# Side-chain changes at a nanobody interface with a Pseudomonas filamentous hemagglutinin domain protein

The target was a filamentous hemagglutinin N-terminal domain-containing protein from Pseudomonas, possibly represented here by a single domain.

Target sequence: GSGLSHNKFSDYNVGQQGVILNNATGRTQETQLGGIILGNPNLGGRAANVILNEVNGGSPSQLKGYTEVAGQSAHVIVANPYGVSCNGCGFINTPKATLTTGKPVVRV

The binding site lay across several β-strands and adjoining loops, and the binder was a 116-residue nanobody (VHH).

Starting binder sequence: QLQLVESGGGLVQAGGSLRLSCTASGSAYPMGWFRQGPGKEREFVAVINVDGGDTYYVDSVKGRFTISRDNAKNTLYLQMNSLKSEDTAVYYCAASESPGIARNYWGKGTRVTVSS

Numbering ran sequentially along each chain, without an antibody scheme. All structures and binding effects were computed, not measured.

Initially, binder Gly100 and Ala102 paired their backbones with target Asn22 and Ile20, while binder Ile101 rested on target Phe9 and Leu21. Binder Phe44, Val47 and Tyr56 met target Ile36, Leu38 and Thr28, respectively. Each change was made to the best binder so far, called the working design.

## 1. Arg103Tyr

Binder Arg103, which lay against target Val19 and hydrogen-bonded to the backbone of target Asn13, became tyrosine. Predicted binding improved on the start, and the change was carried forward.

Tyr103 packed against target Ile20 and Ile37 and paired its backbone with that of Ile20. The ring probably suited these hydrophobic side chains better than a charged group did. Elsewhere, binder Asp54 gained a salt bridge to target Arg27, and binder Arg42 a hydrogen bond to the backbone of target Leu33.

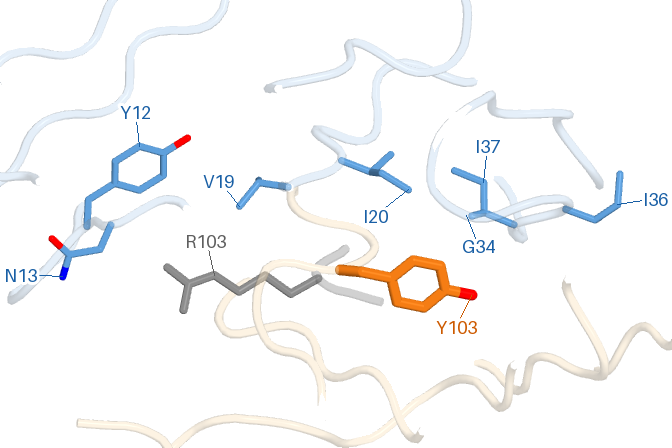
Arg103Tyr near target Asn13, Val19, Ile20 and Ile37, with the old side chain gray, the new one orange and target residues blue. Dashes in these pictures mark polar contacts in a single prediction; a bond that most other predictions lack is treated as absent in the text.

## 2. Tyr56Asn

Asparagine replaced binder Tyr56, which touched target Thr28 and Ile36. This form was predicted to grip the target about as tightly as the working design and was not kept.

Asn56 retained only the Ile36 contact, suggesting that the large ring and its reach to target Thr28 contributed little.

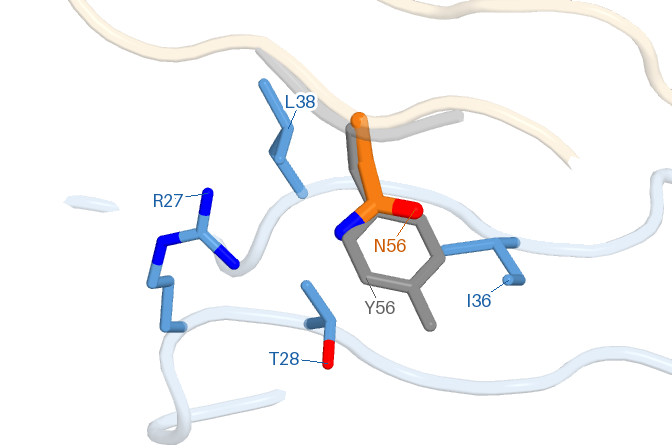
Tyr56Asn beside target Thr28 and Ile36.

## 3. Ile101Leu

Binder Ile101, then in contact with target Phe9, was changed to leucine. Against the working design, the computed result was roughly equivalent, so isoleucine stayed.

Leu101 met both Phe9 and Leu21 of the target. This nonpolar patch apparently accepted different branching in a side chain of the same size and character.

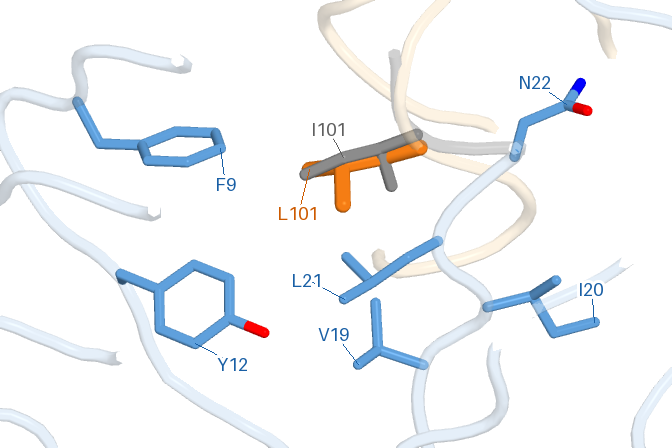
Ile101Leu among target Phe9, Val19 and Leu21.

## 4. Pro99His and Tyr103Met

Histidine replaced binder Pro99, which rested on target Asn42, and methionine replaced binder Tyr103, which covered target Ile20 and Ile37. Predicted binding after these changes was greatly reduced relative to the working design, and neither was kept.

The binder could not be placed reliably, leaving no contacts to interpret. Losing proline's rigidity or tyrosine's flat packing surface could have been responsible, but the effects were inseparable.

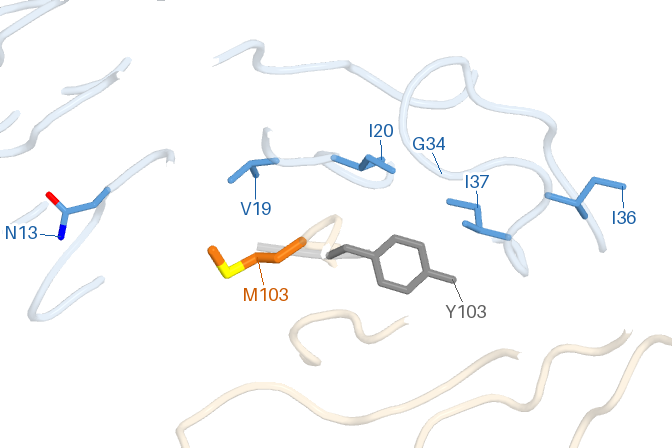
Tyr103Met with target Ile20, Gly34, Ile36 and Ile37.

## 5. Ile101Ala and Tyr103Gln

Binder Ile101, against target Phe9, became alanine, while binder Tyr103, against target Ile20 and Ile37, became glutamine. Introducing both brought a steep decline in predicted binding, and the working design stood.

No dependable binding arrangement emerged. Alanine shortened one hydrophobic side chain and glutamine put an amide in place of a ring, so together they probably left too little nonpolar surface to cover the target strands.

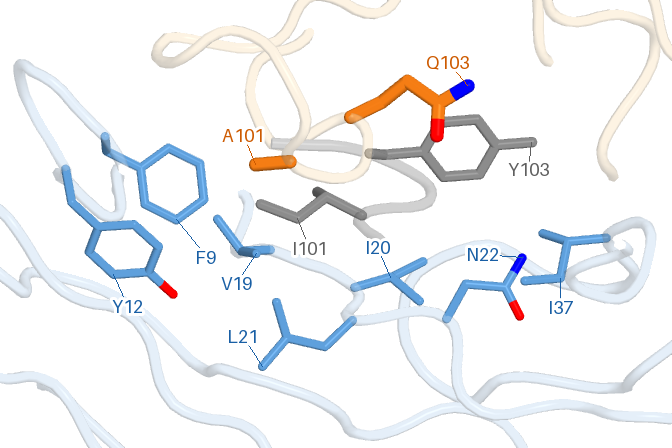
Ile101Ala and Tyr103Gln with target Phe9, Ile20, Leu21 and Ile37.

## 6. Gly100Tyr and Tyr103Phe

Tyrosine replaced binder Gly100, the backbone partner of target Asn22, and phenylalanine replaced binder Tyr103 over target Ile20 and Ile37. The prediction showed essentially no change from the working design, which was retained.

Tyr100 preserved the backbone bond and added packing against target Asn40, Asn42 and Leu43. Phe103 kept target Ile37 but lost Ile20. A ring without a hydroxyl may have sufficed at position 103, although gains at 100 could have masked a loss.

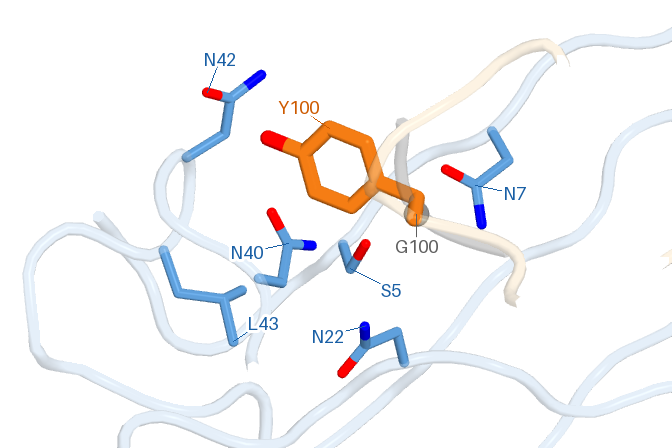
Gly100Tyr near target Asn22, Asn40, Asn42 and Leu43.

## 7. Asn49Pro

Binder Asn49, which only grazed target Leu38, became proline. The resulting form was expected to hold the target about as tightly as the working design and was set aside.

Binder Pro49 and Tyr56 both settled against Leu38, while binder Thr55 lost its backbone hydrogen bond to target Arg27. The gains and losses may have cancelled.

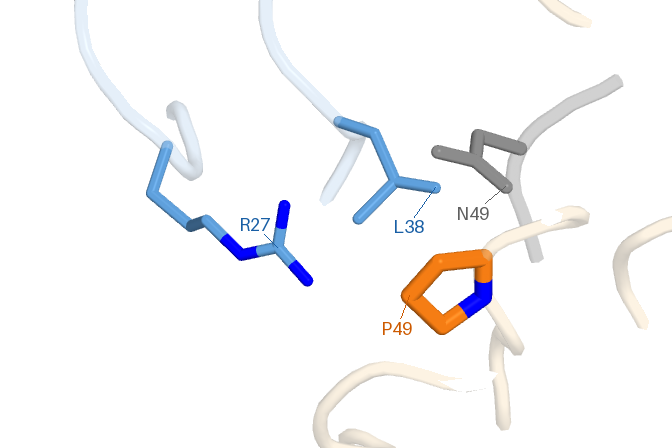
Asn49Pro beside target Arg27 and Leu38.

## 8. Ser98Pro and Ile101Glu

Proline replaced binder Ser98, in marginal contact with target Asn7, and glutamate replaced binder Ile101, against target Phe9. Compared with the working design, predicted binding was far worse, and both changes were dropped.

The binder's placement became uncertain. A carboxylate would plausibly be costly to bury on the hydrophobic patch, but proline could also have distorted the binder loop.

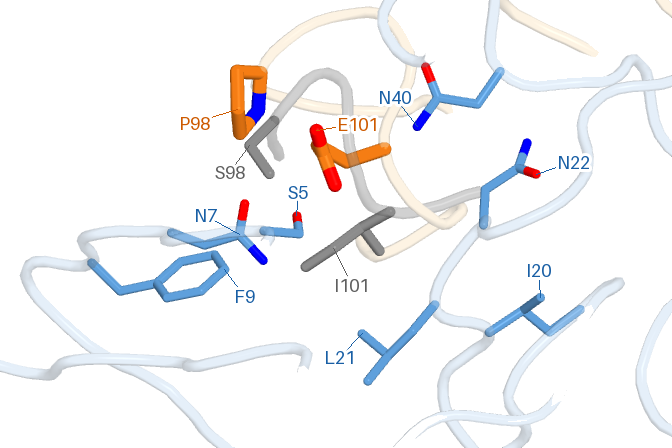
Ser98Pro and Ile101Glu with target Asn7, Phe9 and Leu21.

## 9. Tyr103Ser

Binder Tyr103, which lay on target Ile20 and Ile37, was changed to serine. Modelled binding afterwards fell far below that of the working design, so tyrosine stayed.

No well-defined complex was obtained. Because this change stood alone, it tied the loss to position 103, where serine was presumably too small and polar to cover the two isoleucines.

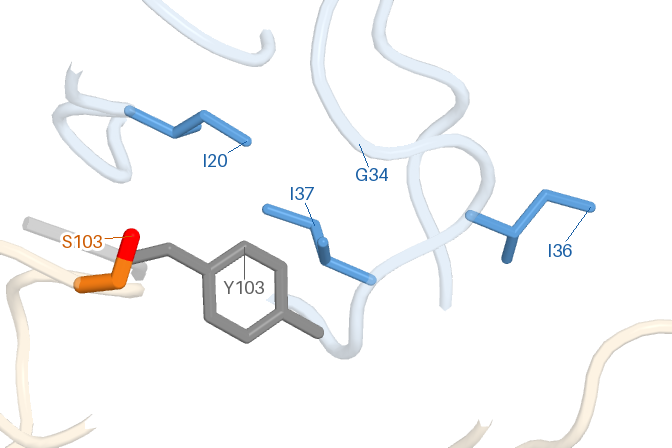
Tyr103Ser with target Ile20, Gly34, Ile36 and Ile37.

## 10. Pro30Glu and Glu97Asp

Binder Pro30, which had no consistent target contact, became glutamate, and binder Glu97, which brushed target Phe9, became aspartate. Introducing the pair gave a large improvement in predicted binding, and both entered the working design.

Glu30 packed against target Leu38 and hydrogen-bonded to its backbone, whereas Asp97 made no lasting contact. Binder Asp54, Ile101 and Tyr103 gained packing against target Arg27, Val19 and Gly34, respectively, though a few other contacts lapsed. The new attachment at position 30 was a plausible explanation, but neither change was tested alone.

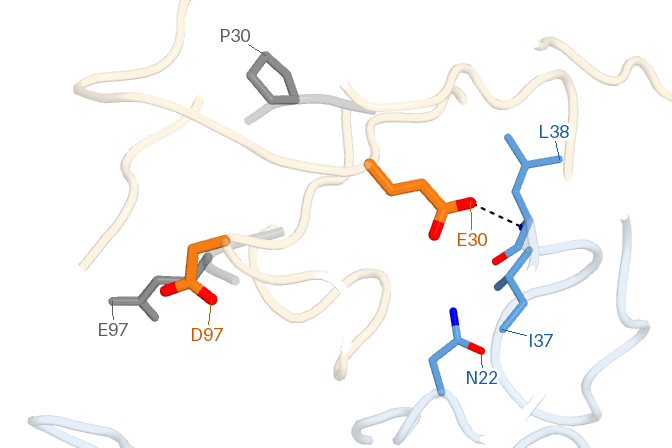
Pro30Glu and Glu97Asp near target Asn22, Ile37 and Leu38, with the previous binder superimposed on the new pose.

## 11. Ile101Lys

Lysine replaced binder Ile101, which now sat on target Val19 and Leu21. The prediction marked a large regression from the working design, and the change was discarded.

Lys101 still touched target Phe9 and Val19, while binder Asp54 lost its packing against target Arg27. Contact alone was apparently insufficient at position 101, probably because these nonpolar neighbours could not compensate a charge for losing its surrounding water.

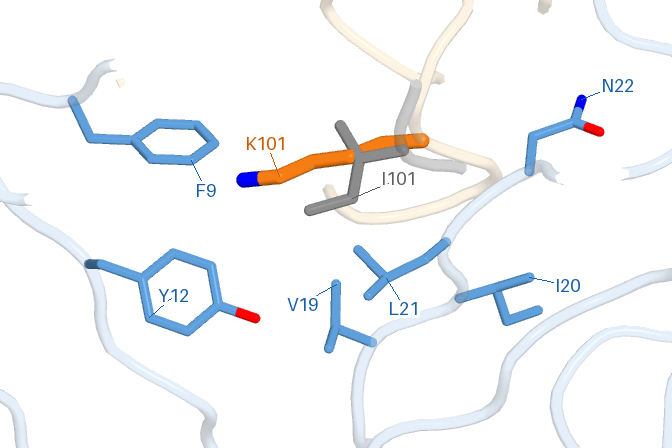
Ile101Lys among target Phe9, Val19 and Leu21.

## 12. Val47Trp

Binder Val47, against target Leu38, was enlarged to tryptophan. This form was predicted to grip the target far less tightly than the working design, so valine remained.

Trp47 still met Leu38, but the binder shifted, and its Glu30 lost both packing and hydrogen bonding to that residue. The bulky indole probably did not fit a space that valine had already filled.

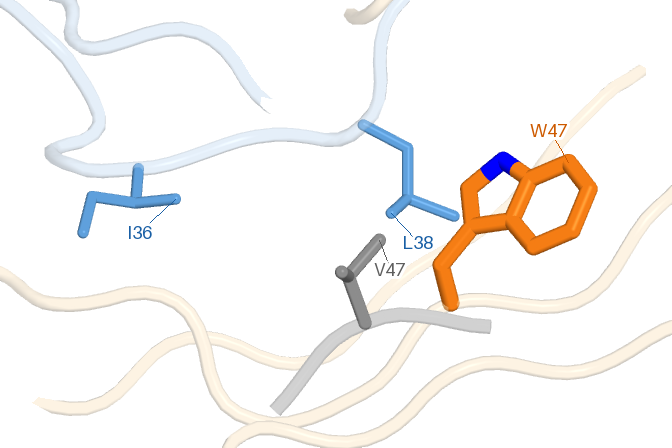
Val47Trp beside target Ile36 and Leu38.

## 13. Tyr103Asp

Aspartate replaced binder Tyr103, which touched target Gly34 and Ile37 and hydrogen-bonded to the backbone of target Ile36. Set against the working design, computed binding was worse, and the change was not kept.

Asp103 touched only target Ile20, and binder Trp106 picked up target Gln17. The short, charged side chain likely could not replace the ring's broad hydrophobic coverage.

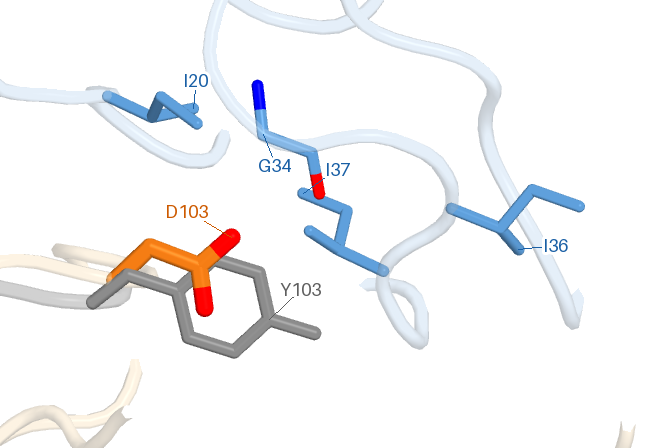
Tyr103Asp with target Ile20, Gly34, Ile36 and Ile37.

## 14. Asn104Gln

Binder Asn104, then without a persistent target contact, was lengthened to glutamine. Predicted binding after this change improved, and Gln104 joined the working design.

Gln104 only skimmed target Phe9 and Val19, while binder Trp106 gained packing against target Gln17. A subtle adjustment of the loop may have helped, but these contacts did not clearly explain the gain.

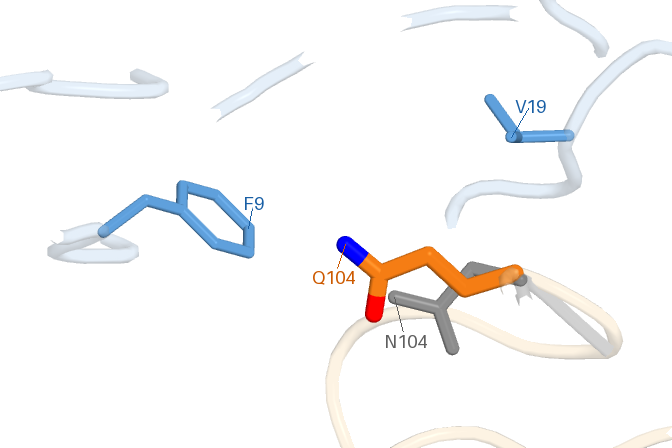
Asn104Gln near target Phe9 and Val19.

## 15. Ile48Pro and Asp54Ser

Binder Ile48, which scarcely reached target Leu38, became proline, and binder Asp54, salt-bridged to target Arg27, became serine. Together they produced a sharp decline in expected binding, and the working design was retained.

Pro48 remained peripheral, Ser54 made no stable contact, and binder Thr55 lost its hydrogen bond to Arg27. Releasing that arginine could have caused the decline, as could disruption of a binder strand by proline.

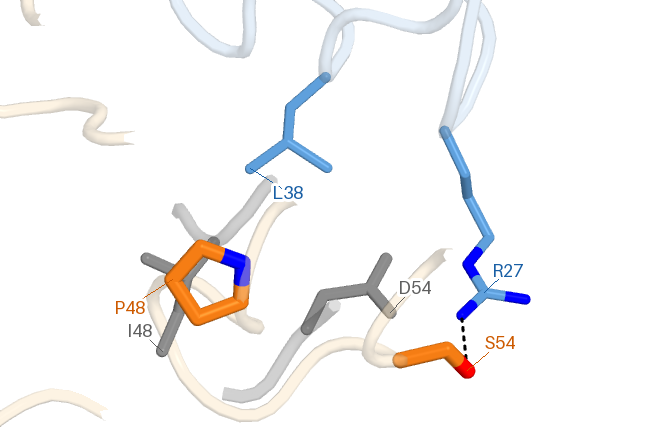
Ile48Pro and Asp54Ser with target Arg27 and Leu38.

## 16. Asp54Glu

Glutamate replaced binder Asp54, which packed and formed a salt bridge with target Arg27. Predicted binding showed no real change from the working design, so aspartate stayed.

Glu54 preserved both interactions, suggesting that the negative charge mattered more than the exact side-chain length.

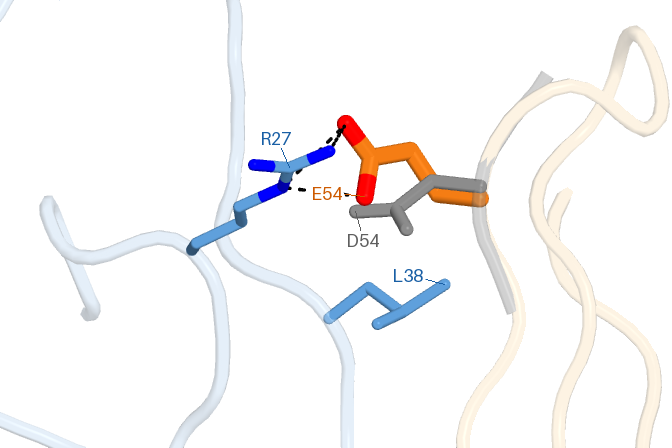
Asp54Glu beside target Arg27 and Leu38.

## 17. Glu30Tyr and Asp97Gln

Binder Glu30, which touched target Ile37 and Leu38 and bonded to the latter's backbone, became tyrosine. Binder Asp97, with no regular target partner, became glutamine. This form was predicted to bind about as tightly as the working design and was not adopted.

Tyr30 packed against target Leu38 and hydrogen-bonded to the target backbone at Leu38 and Gly39, while Gln97 remained unengaged. Quite different side chains thus seemed able to serve at position 30 if they reached this stretch.

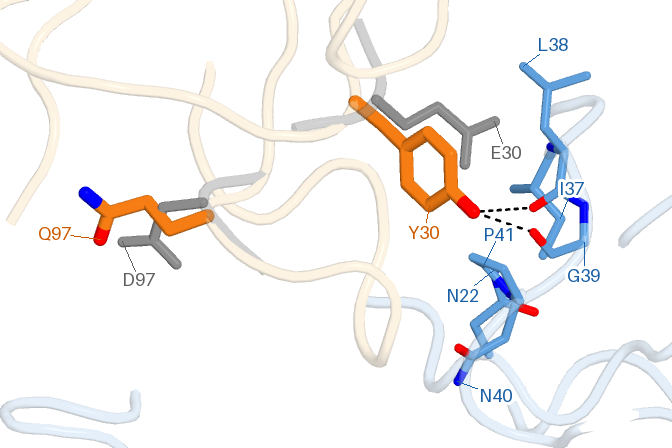
Glu30Tyr and Asp97Gln near target Ile37, Leu38 and Gly39.

## Final design and target preferences

Design 14 was the best overall, combining Pro30Glu, Glu97Asp, Arg103Tyr and Asn104Gln. Its interface was confidently modelled, and its predicted binding was far better than that of the start.

Final binder sequence: QLQLVESGGGLVQAGGSLRLSCTASGSAYEMGWFRQGPGKEREFVAVINVDGGDTYYVDSVKGRFTISRDNAKNTLYLQMNSLKSEDTAVYYCAASDSPGIAYQYWGKGTRVTVSS

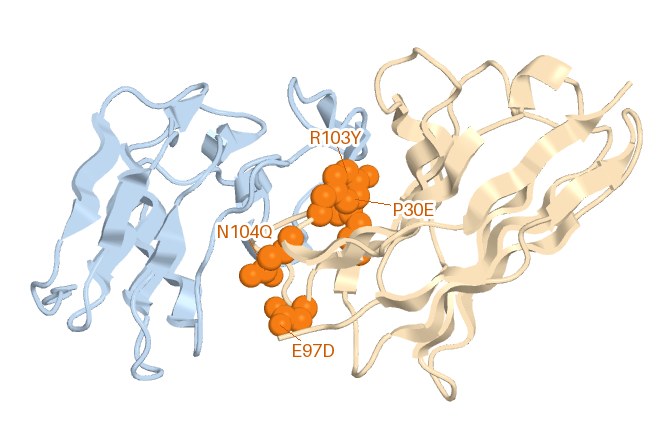
The whole final complex, with the target pale blue, the binder pale orange and side chains differing from the start as orange spheres.

The predictions favored a binder loop that paired its backbone at positions 100 and 102 with target Asn22 and Ile20 and covered the neighbouring hydrophobic surface. This meant isoleucine or leucine at binder position 101, against target Phe9, Val19 and Leu21, and an aromatic ring at 103, with tyrosine best supported, against target Ile20 and Ile37. Glutamine was preferred to asparagine at binder position 104.

Around that core, the predictions favored compact binder Val47 against target Leu38. They also pointed to an acidic binder residue at 54 facing target Arg27 and a long hydrogen-bonding one at 30 reaching the Leu38 backbone, although the need for each was inferred from paired changes. They disfavored charge at binder position 101, small polar or charged residues at 103, and tryptophan's bulk at 47. Proline at binder position 48 or 98 remained suspect, having appeared only in pairs with poor predicted binding.